Mutations in a minibinder against a Flavobacteriales nuclear transport factor 2 family protein

The target was a nuclear transport factor 2 family protein from Flavobacteriales.

Target sequence: MKKLCFLLLIIHFTSFAQQESDIEKLLLKKLPNVLGNMADQTPFGAGIRSLIGNKKSQLENTIVNQWIKYSKAFEYKDYEMLANYFSFPVVFHDLNEPEKIINKRQLIDKYKTIREDNIQEDYKYSILNRYNFIQLSDDFVILDAHYSRYNSKYKKIFFGRGLYSYKRVNTKWKLFEINTF

Starting minibinder: SYEEKREKREEIFEKLFKKFVEKAKKVAKSGKKDPEELYEKFLKKFSKVDVDNDDDLDELDSFLDSIDK

Computed backbone of the complex, before any changes:
């Protein structure tokens, strides 16, 4: 009974993981730093997506690419670049009382602590496994991002998920609230 | 255990958040209410919920039901 239940859980989890793994393999095969984000942002890449019936909006692509760049800034410890993706104040939830960060210095200190003091041992890189794009108004988007962290031996060492709230500030989209699981 | 309670809290949040999204999209289409303000209210209310307290959960569910009225 327990072994059968364990096998059923593995089969179910493996089915979801295989879907995510296939996406990860595609992303890794294209480029080491997450696939061709700059190439996809060219007029040629946009034209190709239109010709093959691309169902994602331009806004969805913009938000996902900004999230990926934010994630890379964190991975590379580029806290100045990371902070440019935010507006202030920004509120962080971890399903507990919110933490309000009111300026760039506080944000950098927060992310430096996470990245350098509290992150998994031998952390090397992150992959965005999947996401849900949720537009609630012309100026308000939530990206429900599911991601994994990997070590130097290409082993998954952490599964993370967060709700990343973006608002339009002038002509740019900025993070203003993050709820993590 | 703490881990077990956290997993229960995450599961309940997921269910309520899906309900929130459904109702907030309706409100955004109608223009009657600001979905950003509603989302802030939802997060604030959930932060105070004891997942083992049915009254807390009922109050939050009533808030969600009121969104698209």
């Amino acid at each position: 009974m327990k072994k059968l239940c364990f096998l059923l859980l593995i089969i179910h989890f493996t089915s979801f993981a295989q879907q995510e793994s296939d996406i990860e393999k595609l992303l890794l095969k294209k480029l080491p730093n997450v696939l061709g984000n700059m190439a996809d942002q060219t007029p040629f890449g946009a034209g190709i997506r239109s010709l093959i019936g691309n169902k994602k909006s331009q806004l969805e692509n913009t938000i996902v690419n900004q999230w990926i760049k934010y994630s890379k800034a964190f991975e590379y410890k580029d806290y100045e670049m990371l902070a440019n993706y935010f507006s202030f104040p920004v509120v962080f939830h971890d399903l507990n009382e919110p933490e309000k960060i009111i300026n760039k210095r506080q944000l950098i200190d927060k992310y430096k602590t996470i990245r350098e003091d509290n992150i998994q041992e031998d952390y090397k890189y992150s992959i965005l496994n999947r996401y849900n794009f949720i537009q609630l108004s012309d100026d308000f988007v939530i990206l429900d991002a599911h991601y994994s962290r990997y070590n130097s031996k290409y082993k998954k060492i952490f599964f993370g998920r967060g709700l990343y709230s973006y608002k339009r500030v002038n002509t740019k989209w900025k993070l203003f609230e993050i709820n993590t699981f | 255990s703490y881990e077990e309670k956290r997993e229960k809290r995450e599961e309940i949040f997921e269910k309520l958040f899906k309900k929130f999204v459904e109702k907030a999209k309706k409100v955004a289409k109608s223009g009657k209410k600001d979905p950003e303000e509603l989302y802030e209210k939802f997060l604030k209310k959930f932060s105070k919920v004891d997942v083992d307290n049915d009254d807390d959960l009922d109050e939050l569910d009533s808030f969600l039901d009121s969104i698209d009225k």

Every structure and binding effect described here was predicted by computation, and none was measured.

Trial 1. R9Y replaced an arginine in the binder's first helix that hydrogen-bonded to the backbone of target L95. Predicted affinity fell sharply. The variant could not be placed reliably on the target, so its contacts were unknown. A rigid tyrosine ring may have been unable to reach the loop backbone as the long, flexible arginine had.

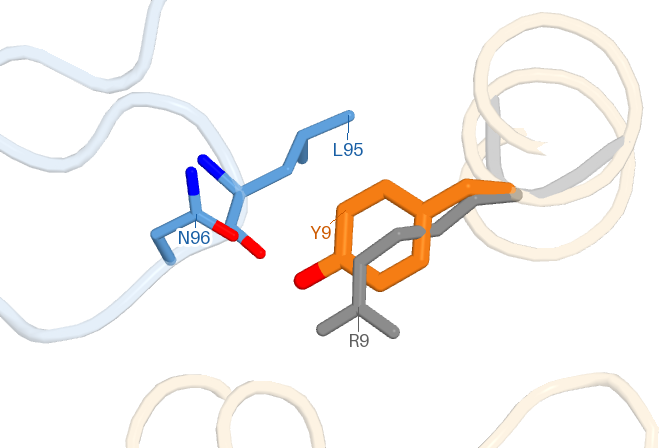
R9Y near target L95 and N96, with the variant overlaid on the earlier pose, the old side chain in gray, the new one in orange and target residues in blue. The close-ups each come from a single predicted structure, whose polar contacts are dashed; the discussion ignores those that don't recur across predictions.

Trial 2. L43V shortened a leucine in the second helix that rested against target H93 and E177. The variant was a poorer predicted binder than the parent sequence. Valine still met H93 but touched target N179 in place of E177. Being shorter and branched close to the backbone, it probably filled the space over these strands less well.

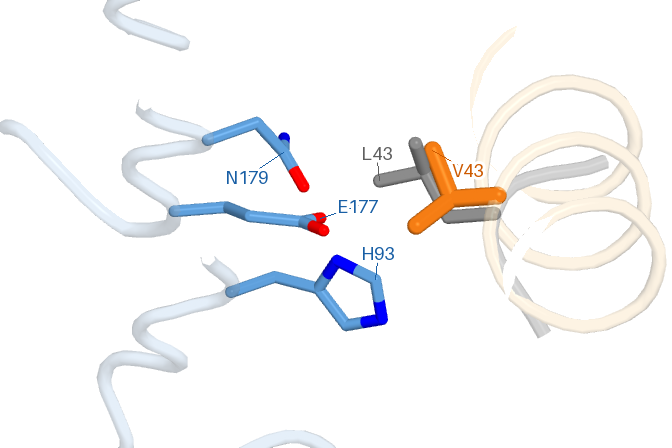
L43V with target H93, E177 and N179.

Trial 3. F17L changed a first-helix phenylalanine that lay against I134, I142 and L163, a hydrophobic patch on the target's strands. The mutation was predicted to diminish binding severely, and no dependable model of the complex emerged. Leucine is also hydrophobic, so the likely problem was the loss of the ring's size and flat shape.

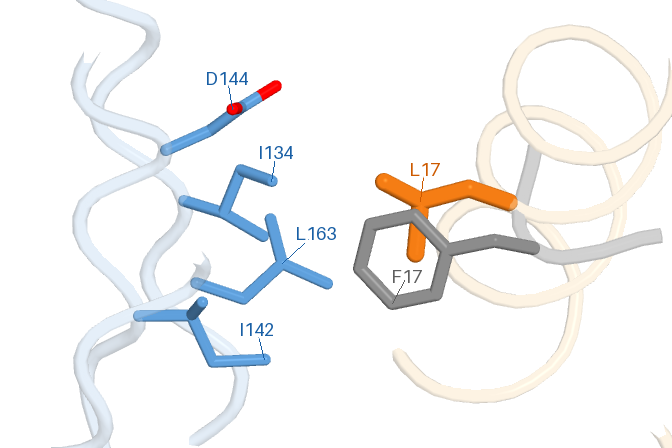
F17L with target I134, I142, D144 and L163.

Trial 4. E10D and A28V were made together in the first helix. Binder E10 had lain against target L95 and F181, while A28 only grazed target L136. The pair underperformed in silico. D10 kept just a faint contact with F181, whereas V28 settled against L136 and S137. Aspartate's shorter chain offers less nonpolar surface, which may have outweighed any gain at position 28, but the two effects could not be separated.

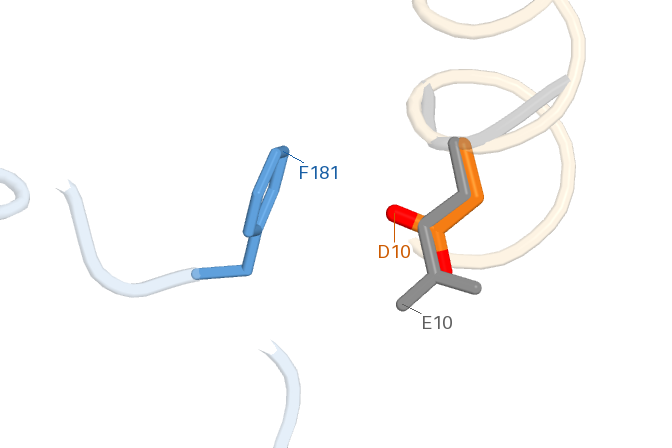
E10D near target F181, with the old binder overlaid on the new pose.

Trial 5. I12T altered a first-helix residue with no stable contact with the target. Predicted affinity rose, and the variant became the parent sequence. Threonine made no stable contact either, but binder R6 gained a hydrogen bond to the backbone of target D94 and leaned against L95. Any benefit was presumably indirect, perhaps a small shift in how the helix sat. The contacts at position 12 did not explain it.

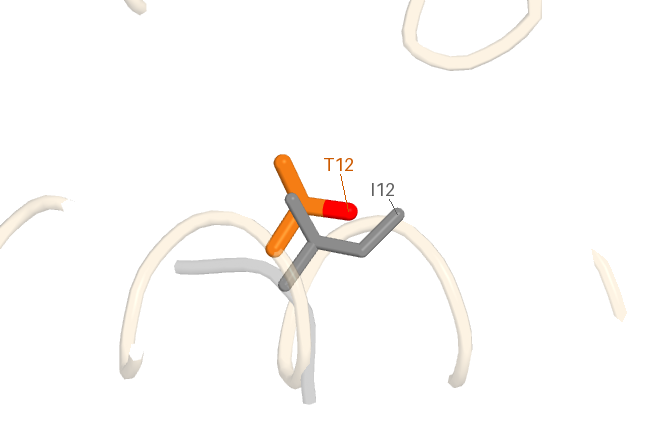
I12T, with no target residue close enough to be drawn.

Trial 6. L43V was made again, now alongside T12, at a leucine that still touched target H93 and E177. This time the mutation was expected to reduce affinity greatly. Valine again met H93 and N179, and binder R6 lost its hydrogen bond to the D94 backbone. Poorer filling beside H93 may have unsettled the neighboring target loop's contact with the first helix.

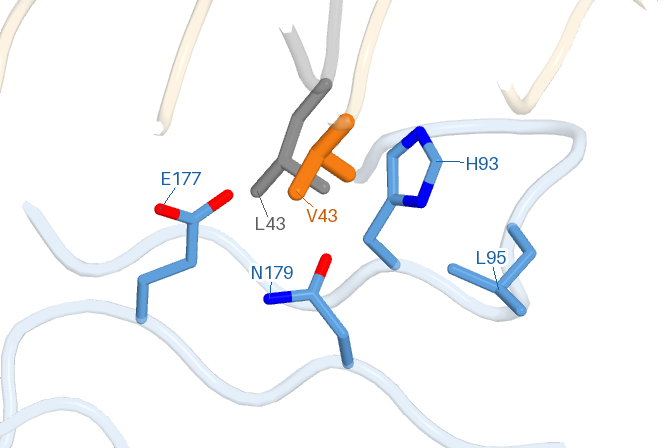
L43V with target H93, L95, E177 and N179.

Trial 7. E36Y replaced a second-helix glutamate that lay against target F140 and F176. Predicted affinity was essentially unchanged, and the parent sequence was kept. Tyrosine touched both rings and added a hydrogen bond to target E177. However, binder R6 lost its contacts with D94 and L95, R9 lost its bond to the L95 backbone, and binder E14 came near the like charge of target D144. The bulky ring may have bought a local gain at the cost of the fit elsewhere.

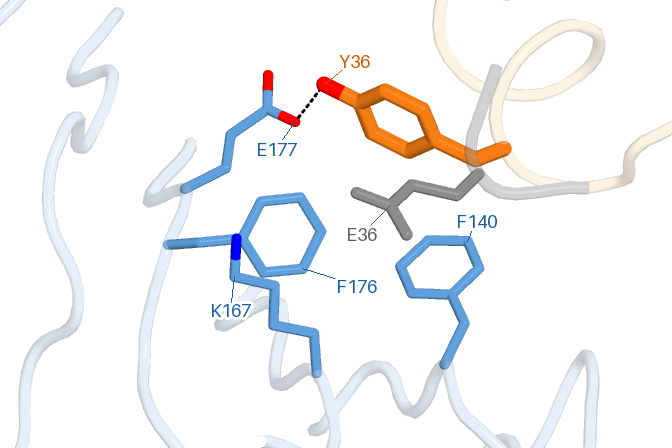
E36Y with target F140, K167, F176 and E177.

Trial 8. E14Q removed the charge from a first-helix glutamate that formed a salt bridge with target R161. The result was a poorer predicted binder. Glutamine still hydrogen-bonded to R161, while binder R6 slipped off target L95. Because the two side chains are nearly the same size, the loss suggested that the charge itself mattered opposite this arginine.

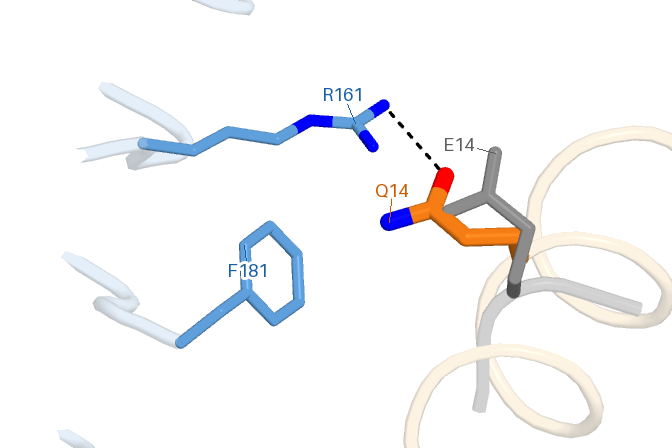
E14Q with target R161 and F181.

Trial 9. R6N changed the arginine near the start of the first helix, which bonded to the backbone of target D94 and rested on L95. Predicted affinity fell. Asparagine made no lasting contact with the target. Although it can donate hydrogen bonds, it was probably too short to reach the loop.

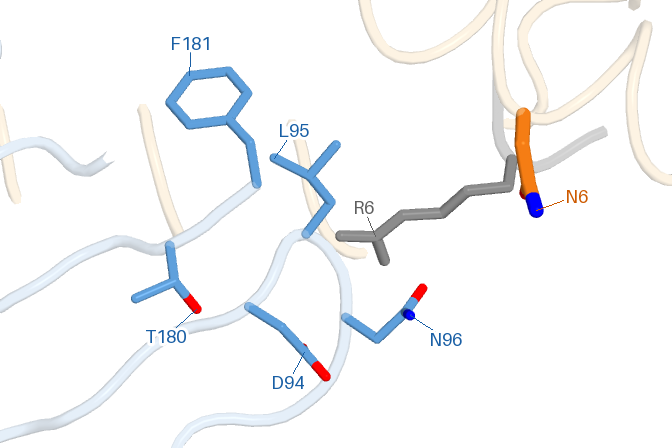
R6N with target D94, L95, N96, T180 and F181.

Trial 10. E10T and A28N were introduced together, where binder E10 touched target F181 and A28 lightly brushed target L136. The pair was predicted to boost binding, and both mutations were carried forward. T10 kept the F181 contact, while N28 lay against L136 and S137 and hydrogen-bonded to the L136 backbone. Binder R6 gained a salt bridge with target D94 but left L95, and binder P35 lost contact with target F140. Compared with trial 4, threonine may have suited the aromatic ring better than aspartate, and asparagine offered a hydrogen bond that valine's side chain could not. Neither mutation was tested alone, so neither could be given the credit.

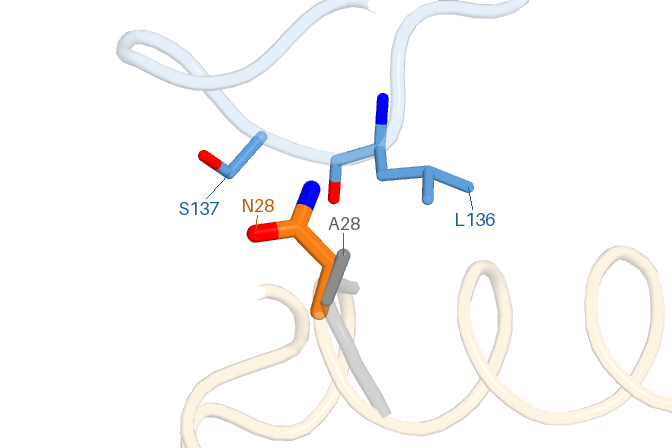
A28N with target L136 and S137.

Trial 11. L43V was tried in the new parent sequence, where the leucine's only steady partner was target H93. Once more, the variant underperformed in silico. Valine also touched H93, so no change of partner explained the loss. The agreement across three backgrounds suggested that leucine's longer reach, or its greater preference for a helix, was useful here.

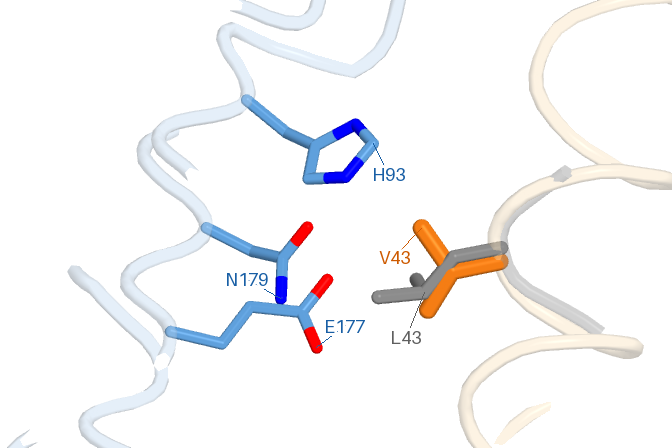
L43V with target H93, E177 and N179.

Trial 12. R9H and F17L were combined in the first helix. Binder R9 had hydrogen-bonded to the target's L95 backbone and to N96, against which it also lay, and F17 had covered target I134, I142 and L163. The double mutation was expected to reduce affinity drastically, and the binder's position on the target became uncertain. F17L alone had done the same in an earlier background, so the cost of histidine at position 9 could not be judged.

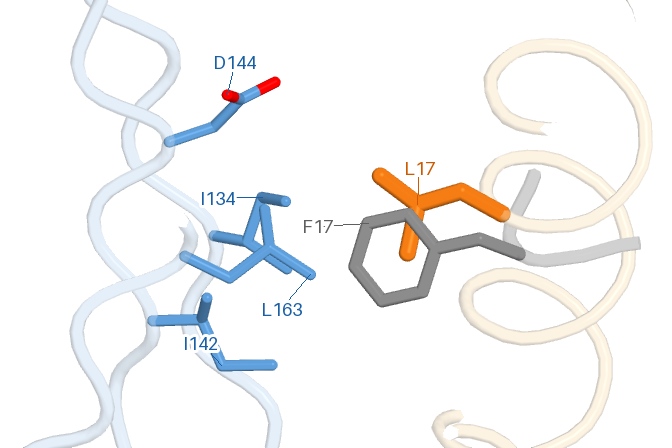
F17L with target I134, I142, D144 and L163.

Trial 13. F20W enlarged a first-helix phenylalanine that only skimmed target L136. Predicted affinity dropped steeply. Tryptophan made fuller contact with L136 and binder P35 regained target F140, but the salt bridge between binder R6 and target D94 disappeared. These changes did not readily account for so large a loss. The bigger ring may have crowded the binder's own helices or tilted them on the target.

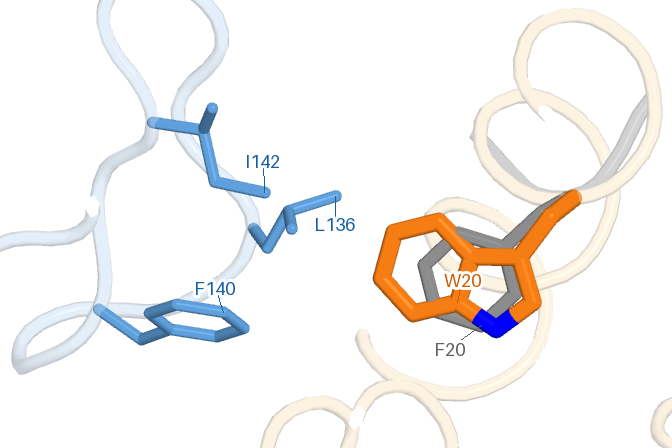
F20W with target L136, F140 and I142.

Trial 14. E36I returned to the second-helix glutamate that lay against target F140 and F176. The variant outperformed the parent sequence in silico and took its place. Isoleucine kept both contacts, and the neighboring binder residue P35 came back onto F140. A compact hydrophobic side chain probably suited these rings better than a charged one, without the disturbance elsewhere that had accompanied tyrosine.

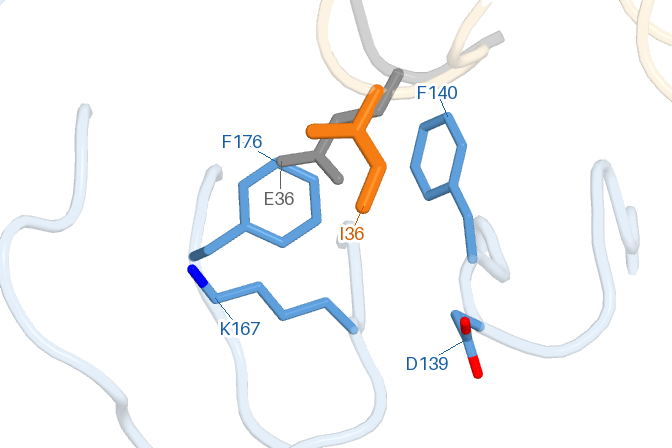
E36I with target D139, F140, K167 and F176.

Trial 15. F46V shrank a second-helix phenylalanine that rested on target L95. The variant was a much poorer predicted binder. Valine was left with only a glancing contact to L95. The ring had probably been needed to span the gap to this loop, and it may also have supported the binder's own core.

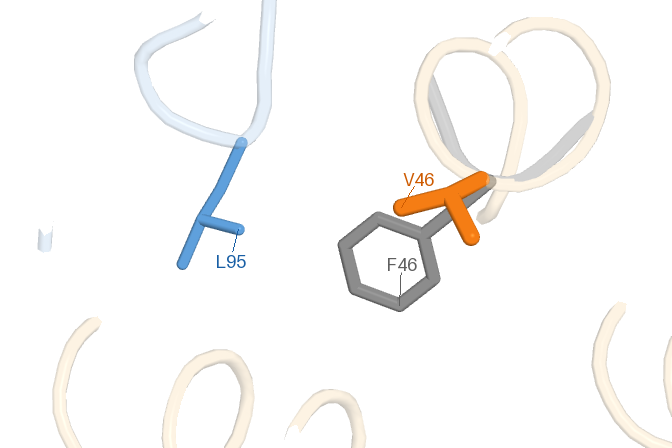
F46V near target L95, with the old binder overlaid on the new pose.

Trial 16. F13M replaced a first-helix phenylalanine nestled among target L95, L163 and F181. The mutation was predicted to diminish binding. Methionine retained only F181. Binder R6 exchanged its backbone hydrogen bond with D94 for one with F181, R9 lost its bond to N96, F46 left L95, and binder E40 approached the like charge of target E177. The broad ring had apparently held this region together in a way that a slender, flexible chain could not.

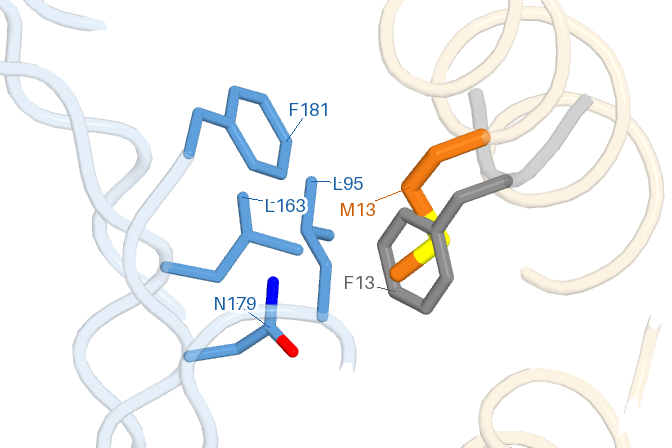
F13M with target L95, L163, N179 and F181.

The best design came from trial 14 and carried E10T, I12T, A28N and E36I. It was a far better predicted binder than the starting design, and its interface was modelled with confidence.

Final sequence: SYEEKREKRTETFEKLFKKFVEKAKKVNKSGKKDPIELYEKFLKKFSKVDVDNDDDLDELDSFLDSIDK

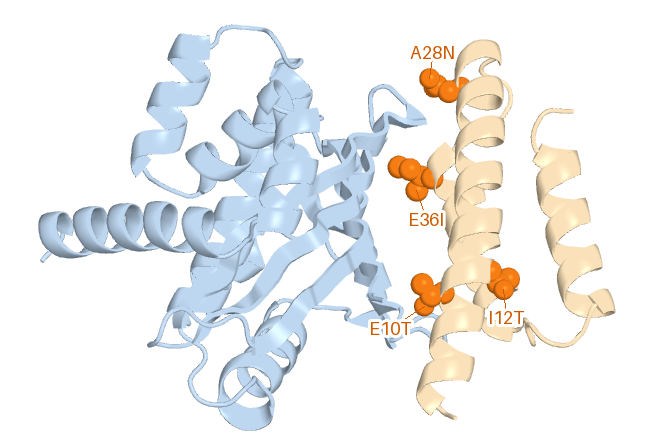
The final complex, with the target in pale blue, the binder in pale orange and the side chains that differ from the start as orange spheres.

Against this target, the predictions favored a hydrophobic center built on phenylalanines: binder F13 against target L95, L163 and F181, F17 over I134, I142 and L163, and F46 on L95. The second helix did best with leucine at position 43 beside target H93 and isoleucine at 36 against F140 and F176. Binder V21, K25, P35 and Y39 added contacts across target I134, L136, F140 and I142, but were never mutated.

Around that center, the predictions favored polar side chains with suitable reach and charge. Arginines at binder positions 6 and 9 reached the target's D94–N96 loop, and glutamate at 14 paired with target R161. Threonine at 10 beside target F181 and asparagine at 28 beside L136 and S137 were favored as a pair, and threonine at 12 helped without a stable contact of its own. The changes to avoid, by these predictions, were smaller or slimmer side chains at 6, 13, 17, 43 and 46, tyrosine at 9, loss of the charge at 14, tryptophan at 20, and aspartate at 10 combined with valine at 28.